The target is a Tsi6 domain-containing protein from Gammaproteobacteria, possibly represented here by a single domain. Its site is largely helical and mixes hydrophobic side chains with charged ones.

Target sequence: MDYRMLAECSDTAIKKIFQQINDEGSSEVLESIKQQMIFIRDNALEGKNPALALEAGRQFTYGILASREFASPKELELKEYIDKVSRVLDDD

Starting binder, a 115-residue nanobody: EVQLVESGGGLVQAGESLRLSCAASGSISSFLQVGWYRQPPGKQREGVAAITFLDLTKYAESVKGRFAISKANAKNTVYLQMNSLRPEDTAVYYCKVLDNPREYWGQGTQVTVSS

Predicted starting complex, target first:
Amino acid sequence: MDYRMLAECSDTAIKKIFQQINDEGSSEVLESIKQQMIFIRDNALEGKNPALALEAGRQFTYGILASREFASPKELELKEYIDKVSRVLDDD
Amino acid sequence: EVQLVESGGGLVQAGESLRLSCAASGSISSFLQVGWYRQPPGKQREGVAAITFLDLTKYAESVKGRFAISKANAKNTVYLQMNSLRPEDTAVYYCKVLDNPREYWGQGTQVTVSS
């Protein structure tokens, strides 16, 4: 796993989520995805695999949330950044 | 293989300031995190401040508002500005880098704050 790349792409996704909130308002979905991206970034910055840092039995839900809830052109652009995080996180 | 050299320690009076430097043999922009730890007399080493390659900073609660960490990538150097020093800040200060999965430590520099 490339922890530097994971930290970079998750930080970028966080910034895009802030931009989306500023442009179109917040939602429970956006807040949940944001907190998951922060968790991923912060663990990557410590050199820790974020998937292993979850509590036992927990899974990331941001991918499902984005796939189901994002529809606007700005939301679909944001989804591309979130999808990159998944590719790096799963590239093991 | 990363070498770290701390400097800037010394003896100062309470309320004064010091600036610590940590020169790295490698490019600090490539490290996940660079930080400062300290070991007070008779106590365990504790984290003081850290800065990530994304310029995110964190501080121990006891130093917030008094200490500031920064880096100069062009000089491969990390700084710790220590203001309003207290006798409780007396410790050996160590520079640490995280170049995952490896950690590297400097030899330490003594800071002594007298009342």
């Amino acid at each position: 796993m490339d922890y530097r790349m994971l930290a970079e792409c998750s930080d970028t996704a966080i910034k895009k989520i802030f931009q989306q909130i500023n442009d179109e308002g917040s939602s429970e979905v956006l807040e949940s995805i944001k907190q998951q991206m922060i968790f991923i970034r912060d663990n990557a910055l410590e050199g820790k695999n974020p998937a292993l840092a979850l509590e036992a039995g927990r899974q990331f839900t941001y991918g499902i949330l984005a796939s189901r809830e994002f529809a606007s052109p700005k939301e679909l652009e944001l989804k591309e950044y979130i999808d990159k995080v998944s590719r790096v996180l799963d590239d093991d | 293989e990363v070498q770290l050299v701390e400097s800037g320690g010394g003896l100062v009076q309470a309320g004064e300031s010091l600036r610590l430097s940590c020169a790295a043999s490698g490019s600090i922009s490539s490290f996940l995190q660079v930080g400062w730890y300290r070991q007070p007399p008779g106590k365990q080493r504790e984290g003081v401040a850290a800065i990530t390659f994304l310029d995110l900073t964190k501080y121990a609660e006891s130093v917030k508002g008094r200490f500031a960490i920064s880096k100069a990538n062009a000089k491969n150097t990390v700084y710790l500005q220590m203001n309003s020093l207290r006798p409780e800040d007396t410790a050996v200060y160590y520079c640490k880098v995280l170049d995952n999965p490896r950690e590297y430590w400097g030899q330490g520099t003594q800071v002594t704050v007298s009342s």

Residues are numbered sequentially along each chain, not by an antibody scheme. All structures and changes in binding are computational predictions, with no laboratory measurement behind them. Each round mutates the incumbent, the best design so far, and is judged against it.

The site comprises target Tyr3, Arg4, Ala7, Glu8, Asp11, Arg41, Ala44, Leu45 and Glu46, all in helices, and Gly47 in a loop. The nanobody initially meets it with Ser29, Leu32 and Gln33 of CDR1, Thr52, Phe53, Leu54, Leu56 and Lys58 of CDR2, and Leu98 and Asn100 of CDR3.

Round 1 introduces p.Leu32Tyr+p.Phe53Trp+p.Leu54His+p.Leu56Ile, and predicted affinity decreases sharply. In the incumbent, Leu32 rests on target Tyr3 and Arg4, while the three CDR2 residues together cover target Arg4, Ala7, Glu8, Asp11, Arg41 and Leu45. The variant cannot be placed reliably, perhaps because bulkier, more polar rings disturb a close hydrophobic fit.

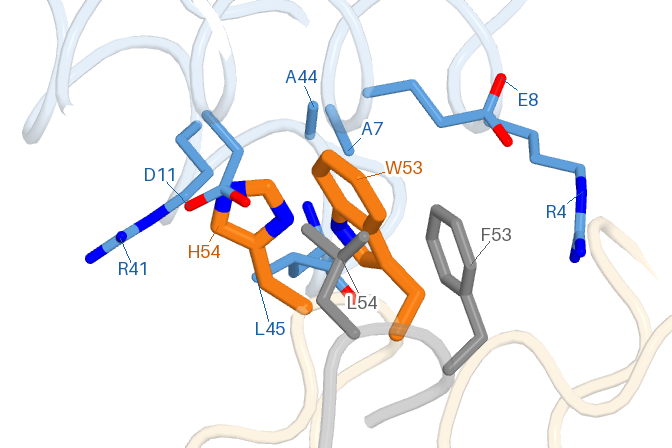
Binder p.Phe53Trp+p.Leu54His on the incumbent's pose near target Arg4, Ala7 and Leu45, with old side chains gray, new ones orange and target residues blue. The close-ups each come from a single predicted structure, whose polar contacts are dashed; the text goes by what most predictions agree on, which may be fewer bonds.

In round 2, p.Phe31Tyr+p.Leu56Ile+p.Leu98Gln decreases predicted affinity. Each new residue keeps its target partner: Tyr31 grazes Arg4, Ile56 lies against Arg41 and Gln98 against Glu46. The unchanged binder Leu54, however, loses target Ala7, suggesting that CDR2 sits less snugly.

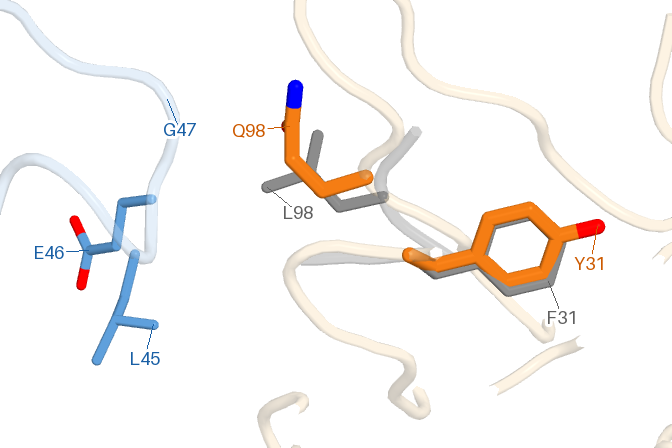
Binder p.Leu98Gln+p.Phe31Tyr, with target Leu45, Glu46 and Gly47.

Round 3 tests p.Phe53His+p.Asn100Ser, and predicted affinity decreases. Binder His53 keeps target Arg4 and hydrogen-bonds to Glu8, but gives up the packing that phenylalanine made with Ala7 and Leu45. Ser100 only skims target Tyr3, where asparagine was seated. Neither the new bond nor an added contact between binder Leu32 and target Leu45 appears to repay the lost packing.

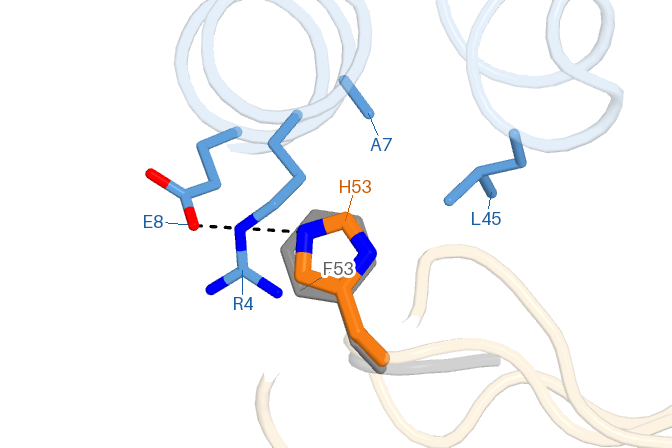
Binder p.Phe53His, with target Arg4, Ala7, Glu8 and Leu45.

With p.Asn100Arg+p.Pro101Gly+p.Arg102Lys in round 4, predicted affinity is essentially unchanged. Binder Arg100 loosens the contact with target Tyr3, Gly101 begins to brush Tyr3 and Gly47, and position 102 stays clear. This stretch of CDR3 seems to contribute little here, and the incumbent stands.

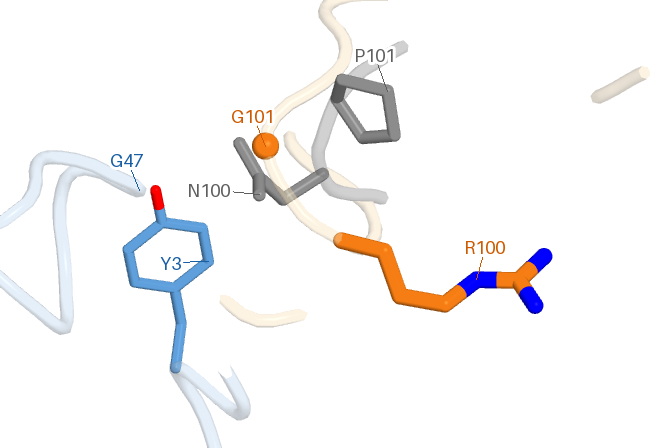
Binder p.Asn100Arg+p.Pro101Gly, with target Tyr3 and Gly47.

Round 5 brings p.Ser30Asp+p.Gln33Thr, and predicted affinity increases. Binder Gln33 hydrogen-bonded to target Glu46, whereas Thr33 bonds to the backbone of Leu45. A short side chain holding a main-chain atom may make a firmer anchor, although the two mutations are not tested apart. The gain comes despite binder Asp30 lying near the like-charged target Asp2 and Lys58 losing its salt bridge to target Glu46. The backbone bond to target Arg4 passes from binder Ser29 to Phe31. Both mutations are carried forward.

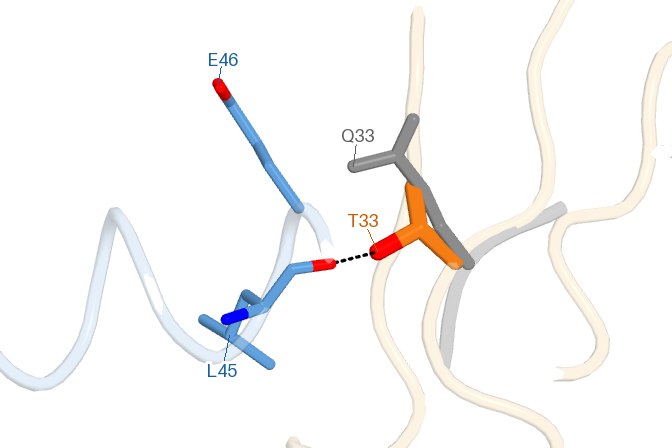
Binder p.Gln33Thr, with target Leu45 and Glu46.

In round 6, p.Leu32Phe+p.Leu54Pro+p.Leu56Ala produces a large decrease in predicted affinity, and no dependable pose emerges. These binder leucines covered target Tyr3, Arg4, Ala7, Asp11, Arg41 and Leu45. Proline and alanine probably lack the reach to replace them, and proline also constrains the CDR2 backbone.

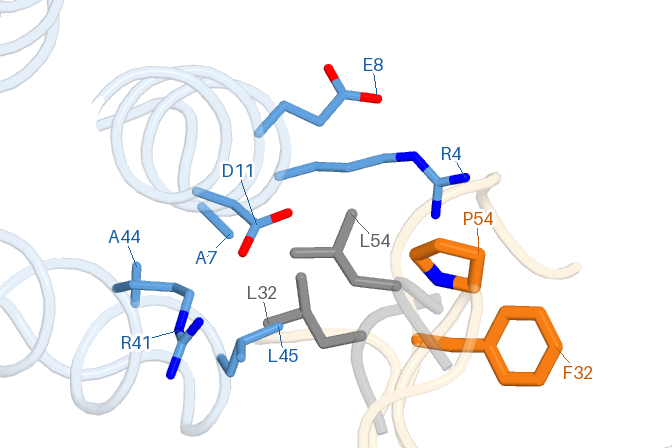
Binder p.Leu54Pro+p.Leu32Phe on the incumbent's pose, near target Arg4, Ala7, Asp11 and Leu45.

Round 7 applies p.Thr33Ser+p.Leu56Val, and predicted affinity decreases steeply, leaving the binding mode uncertain. Serine retains the hydroxyl that could bond to target Leu45 but lacks threonine's methyl, and valine offers less reach toward target Arg41. Even chemically conservative trimming seems costly at one or both positions.

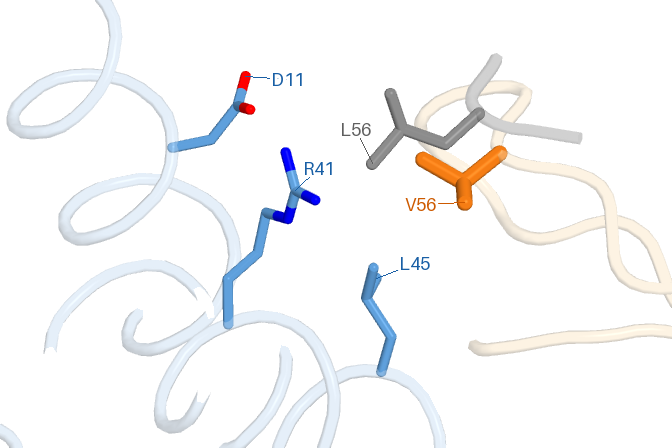
Binder p.Leu56Val, with target Asp11, Arg41 and Leu45.

For p.Thr33Tyr+p.Leu54Gln+p.Leu98Asn+p.Asn100Phe in round 8, the decrease in predicted affinity is large, with no trustworthy pose. Tyrosine is unlikely to reproduce the short bond from binder Thr33 to target Leu45, and polar amides replace leucines that lay on target Ala7, Leu45 and Glu46. The effect of Phe100 cannot be separated from these.

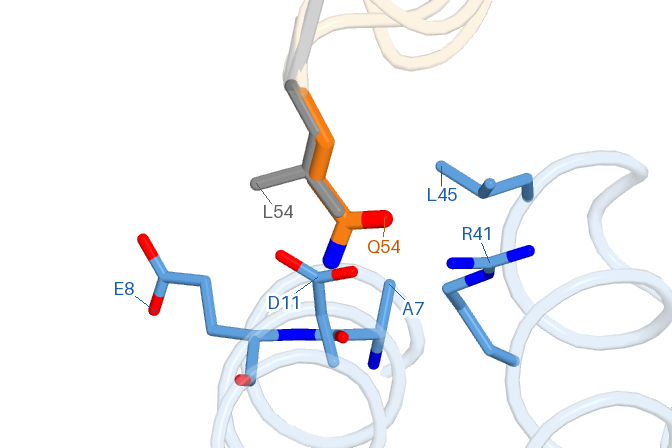
Binder p.Leu54Gln on the incumbent's pose, near target Ala7, Asp11, Arg41 and Leu45.

Round 9 combines p.Phe31Tyr+p.Leu32Arg+p.Thr52Gln+p.Leu54Glu, and predicted affinity decreases. The nanobody adopts a different pose, in which its Arg32 lies against target Glu80, close to the like-charged Arg87, and its Gln52 bonds to the backbone of target Leu76. Tyr31 and Glu54 find no stable partner. Replacing two leucines with charged residues plausibly removes the hydrophobic basis of the original pose.

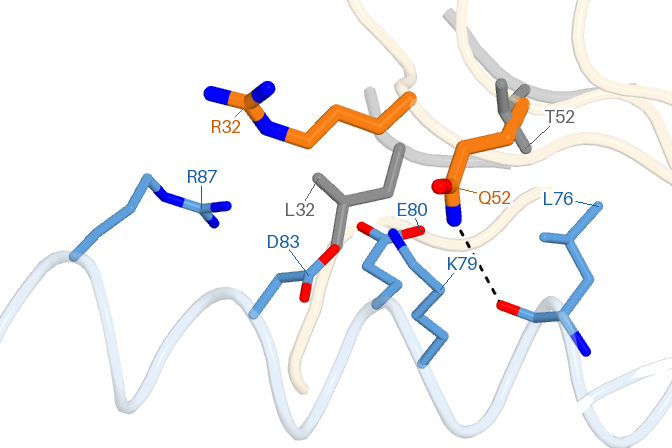
Binder p.Leu32Arg+p.Thr52Gln, with the old binder laid onto the new pose near target Leu76, Glu80 and Arg87.

In round 10, p.Asp99Arg+p.Asn100Gly+p.Arg102Lys+p.Glu103Ser increases predicted affinity. Binder Gly100 keeps only a glancing contact with target Tyr3 and Gly47, but the unchanged Pro101 now settles on Tyr3, a favorable pairing of proline and aromatic ring. Glycine may let the loop make this adjustment. The other three positions make no steady contact, though shedding two acids could suit a target with net negative charge. Binder Asp30 is no longer close to target Asp2, and Ser29 recovers the bond to target Arg4 from Phe31. All four mutations join the incumbent.

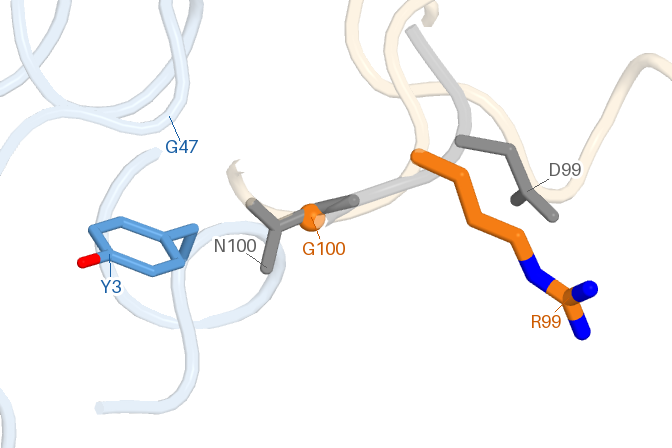
Binder p.Asn100Gly+p.Asp99Arg, with target Tyr3 and Gly47.

Round 11 makes p.Leu32Arg+p.Gly100Asp, and predicted affinity decreases greatly, without a credible pose. Arginine puts a positive charge where binder Leu32 lay on target Tyr3 and the positive Arg4. Aspartate may also restrict the CDR3 turn beside target Gly47.

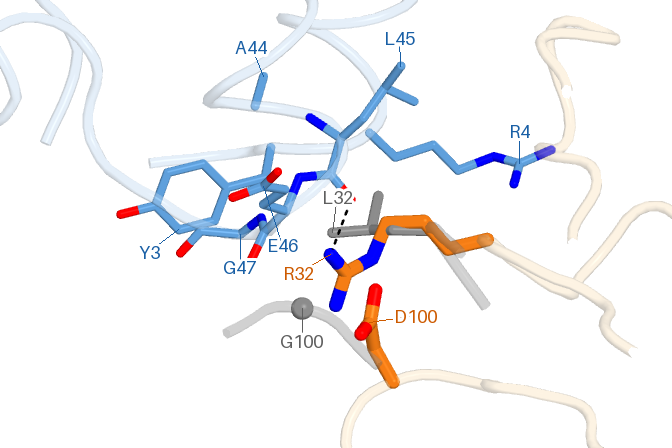
Binder p.Leu32Arg+p.Gly100Asp, with target Tyr3, Arg4, Leu45 and Gly47.

With p.Thr57Ile+p.Leu98Ile+p.Ser103Gln in round 12, predicted affinity increases. Binder Ile98 lies against target Glu46 just as leucine did, and positions 57 and 103 have no lasting contact before or after. The contacts do not explain the gain. All three mutations are retained.

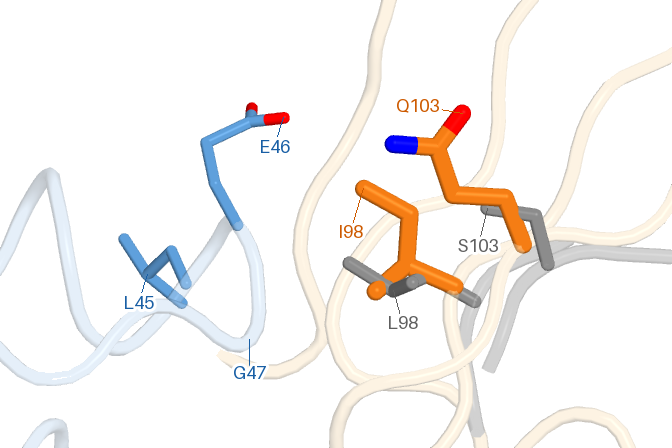
Binder p.Leu98Ile+p.Ser103Gln, with target Leu45, Glu46 and Gly47.

Round 13 tries p.Leu32Met+p.Leu56Val+p.Ile98Val+p.Gly100Gln, and predicted affinity decreases markedly. No pose is well supported. The valines shorten the side chains that met target Arg41 and Glu46, methionine reshapes the contact with Tyr3, Arg4 and Leu45, and glutamine removes glycine's freedom. Hydrophobic character alone appears insufficient.

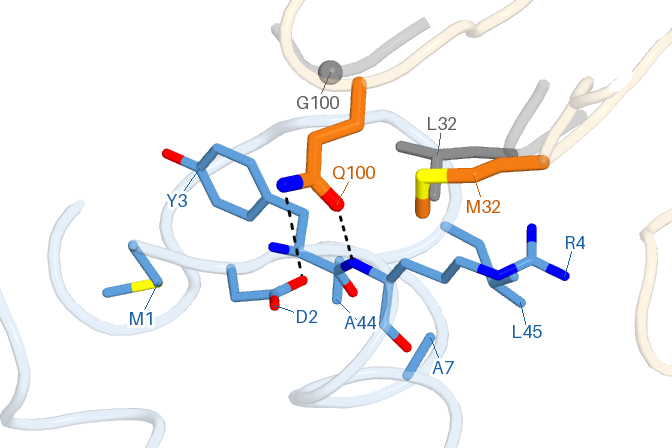
Binder p.Leu32Met+p.Gly100Gln, with target Tyr3, Arg4, Ala7 and Leu45.

In round 14, p.Phe31Tyr+p.Ile57Thr+p.Ile98Leu+p.Pro101Gly gives a large decrease in predicted affinity. Two mutations undo part of round 12 with no change of partners, and binder Tyr31 still grazes target Arg4. The visible loss is the packing of binder Pro101 on target Tyr3. The same mutation was tolerated in round 4, before proline made that contact, suggesting that its value depends on the surrounding loop.

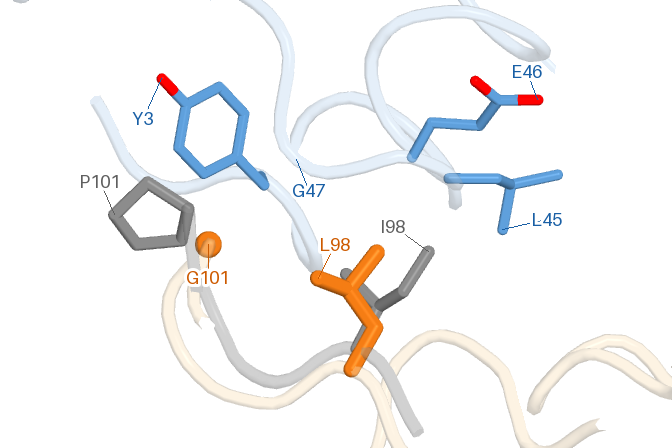
Binder p.Ile98Leu+p.Pro101Gly, with target Tyr3, Glu46 and Gly47.

Round 15 introduces p.Phe31Gly+p.Ile98Pro+p.Pro101Met, and predicted affinity decreases strongly, with the pose unresolved. The binder residues that lay on target Glu46 and Tyr3 are both replaced. Moving a proline within CDR3 probably reshapes the loop, while glycine may loosen CDR1.

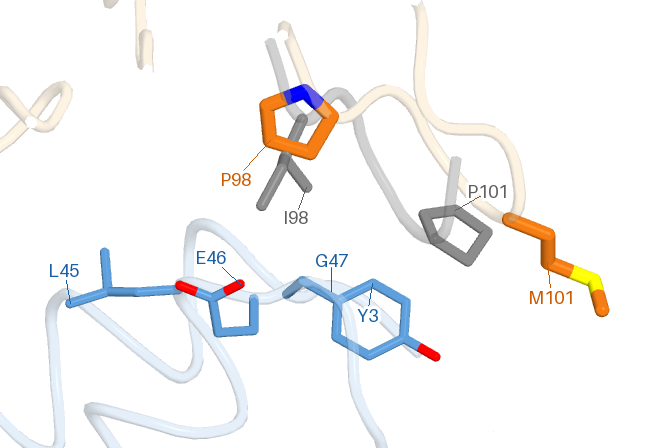
Binder p.Ile98Pro+p.Pro101Met on the incumbent's pose, near target Tyr3 and Glu46.

Under p.Ser29Glu+p.Leu56Thr+p.Gly100Lys in round 16, predicted affinity decreases substantially. Binder Glu29 preserves the bond to target Arg4, as a backbone interaction allows, while Lys100 drifts from target Tyr3 and Gly47. Thr56 loses target Arg41, as does the unchanged Leu54, so that edge of the interface appears to open.

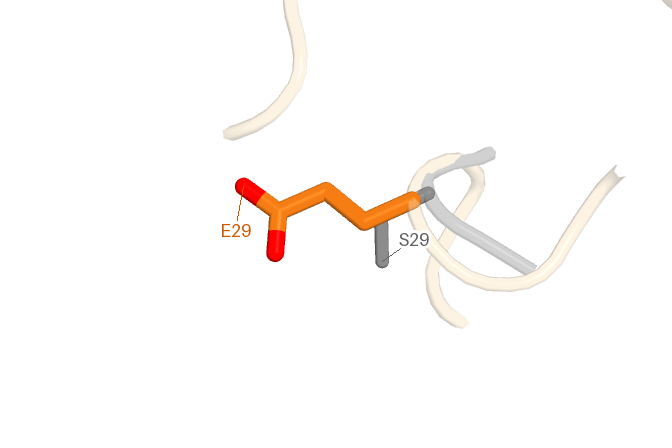
Binder p.Ser29Glu, with no target residue near enough to be drawn.

Round 17 tests p.Thr33Met+p.Thr52Leu+p.Pro101Asn. Predicted affinity decreases sharply, and the complex cannot be modelled with confidence. Methionine has no hydroxyl to bond to the backbone of target Leu45, leucine may crowd that same residue, and asparagine offers no ring to lay on target Tyr3.

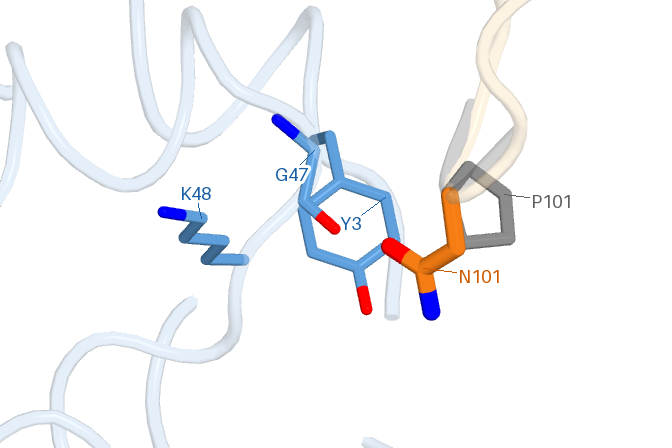
Binder p.Pro101Asn on the incumbent's pose, near target Tyr3, Gly47 and Lys48.

In round 18, p.Asp30Asn+p.Leu32Ile causes a large decrease in predicted affinity. Binder Ile32 still meets target Tyr3, Arg4 and Leu45, and Asn30 still brushes Arg4. Elsewhere, Phe31 gains a backbone bond to target Arg4 and Leu54 loses target Arg41. Isoleucine's different branching might shift the fit, but these small changes hardly account for so large an effect.

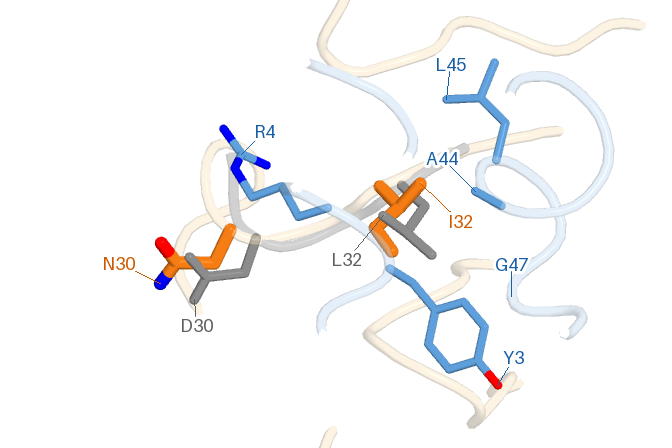
Binder p.Leu32Ile+p.Asp30Asn, with target Tyr3, Arg4 and Leu45.

Round 19 applies p.Thr33Phe+p.Phe53Lys+p.Gly100Leu, and predicted affinity decreases greatly. The nanobody moves to another surface, with its Phe33 on target Leu76, Glu77 and Glu80, its Leu100 on target Tyr81 and Lys84, and Lys53 unengaged. Losing both the Thr33 hydrogen bond and the Phe53 ring probably leaves too little to hold the original site.

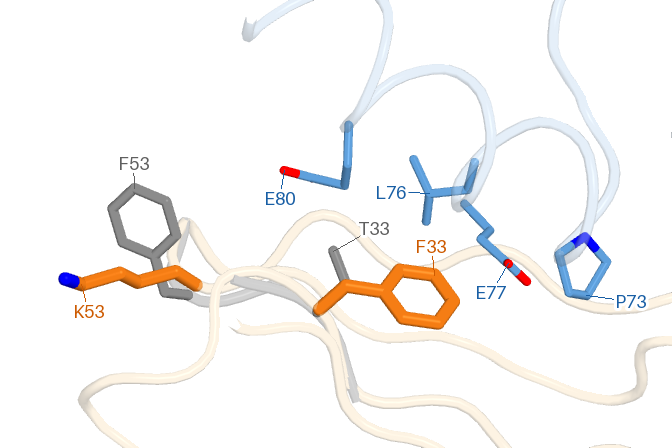
Binder p.Thr33Phe+p.Phe53Lys, with the old binder laid onto the new pose near target Leu76, Glu77 and Glu80.

The best design is the incumbent from round 12, carrying p.Ser30Asp+p.Gln33Thr+p.Thr57Ile+p.Leu98Ile+p.Asp99Arg+p.Asn100Gly+p.Arg102Lys+p.Glu103Gln. Its interface is modelled with confidence, and its predicted affinity is far higher than that of the starting nanobody.

Final sequence: EVQLVESGGGLVQAGESLRLSCAASGSISDFLTVGWYRQPPGKQREGVAAITFLDLIKYAESVKGRFAISKANAKNTVYLQMNSLRPEDTAVYYCKVIRGPKQYWGQGTQVTVSS

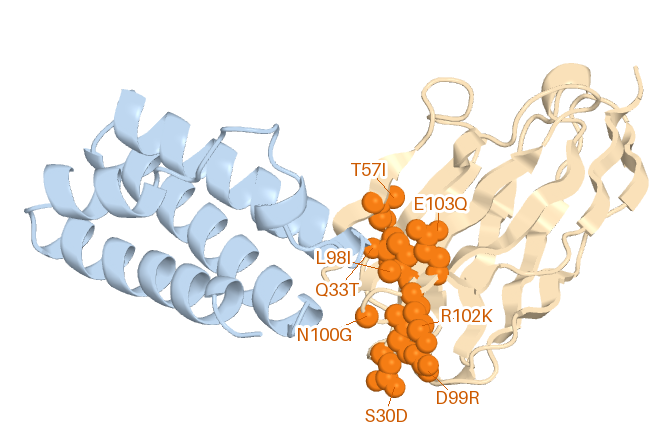
The final complex, with the target pale blue, the binder pale orange and side chains that differ from the start as orange spheres.

The predictions favor a closely fitted hydrophobic core: binder Leu32 on target Tyr3, Arg4 and Leu45, Phe53 on Arg4, Ala7, Glu8 and Leu45, Leu54 on Ala7, Asp11, Arg41 and Leu45, and Leu56 on Arg41. Around it they favor compact threonines at binder positions 33 and 52, the first bonding to the backbone of target Leu45 and the second resting against that residue, together with a backbone bond from Ser29 to target Arg4. In CDR3 they favor Ile98 against target Glu46 and a flexible Gly100 preceding Pro101 on target Tyr3.

Because mutations always come in groups, these preferences are inferences. Still, every variant that alters Leu32, Phe53, Leu54 or Leu56 has lower predicted affinity, so the predictions argue against placing charges, polar groups or even differently shaped hydrophobic residues there, despite the many charges at the site. They also disfavor bulk at position 33. The gains in predicted affinity come from the rim of the interface and beyond, with the core left intact.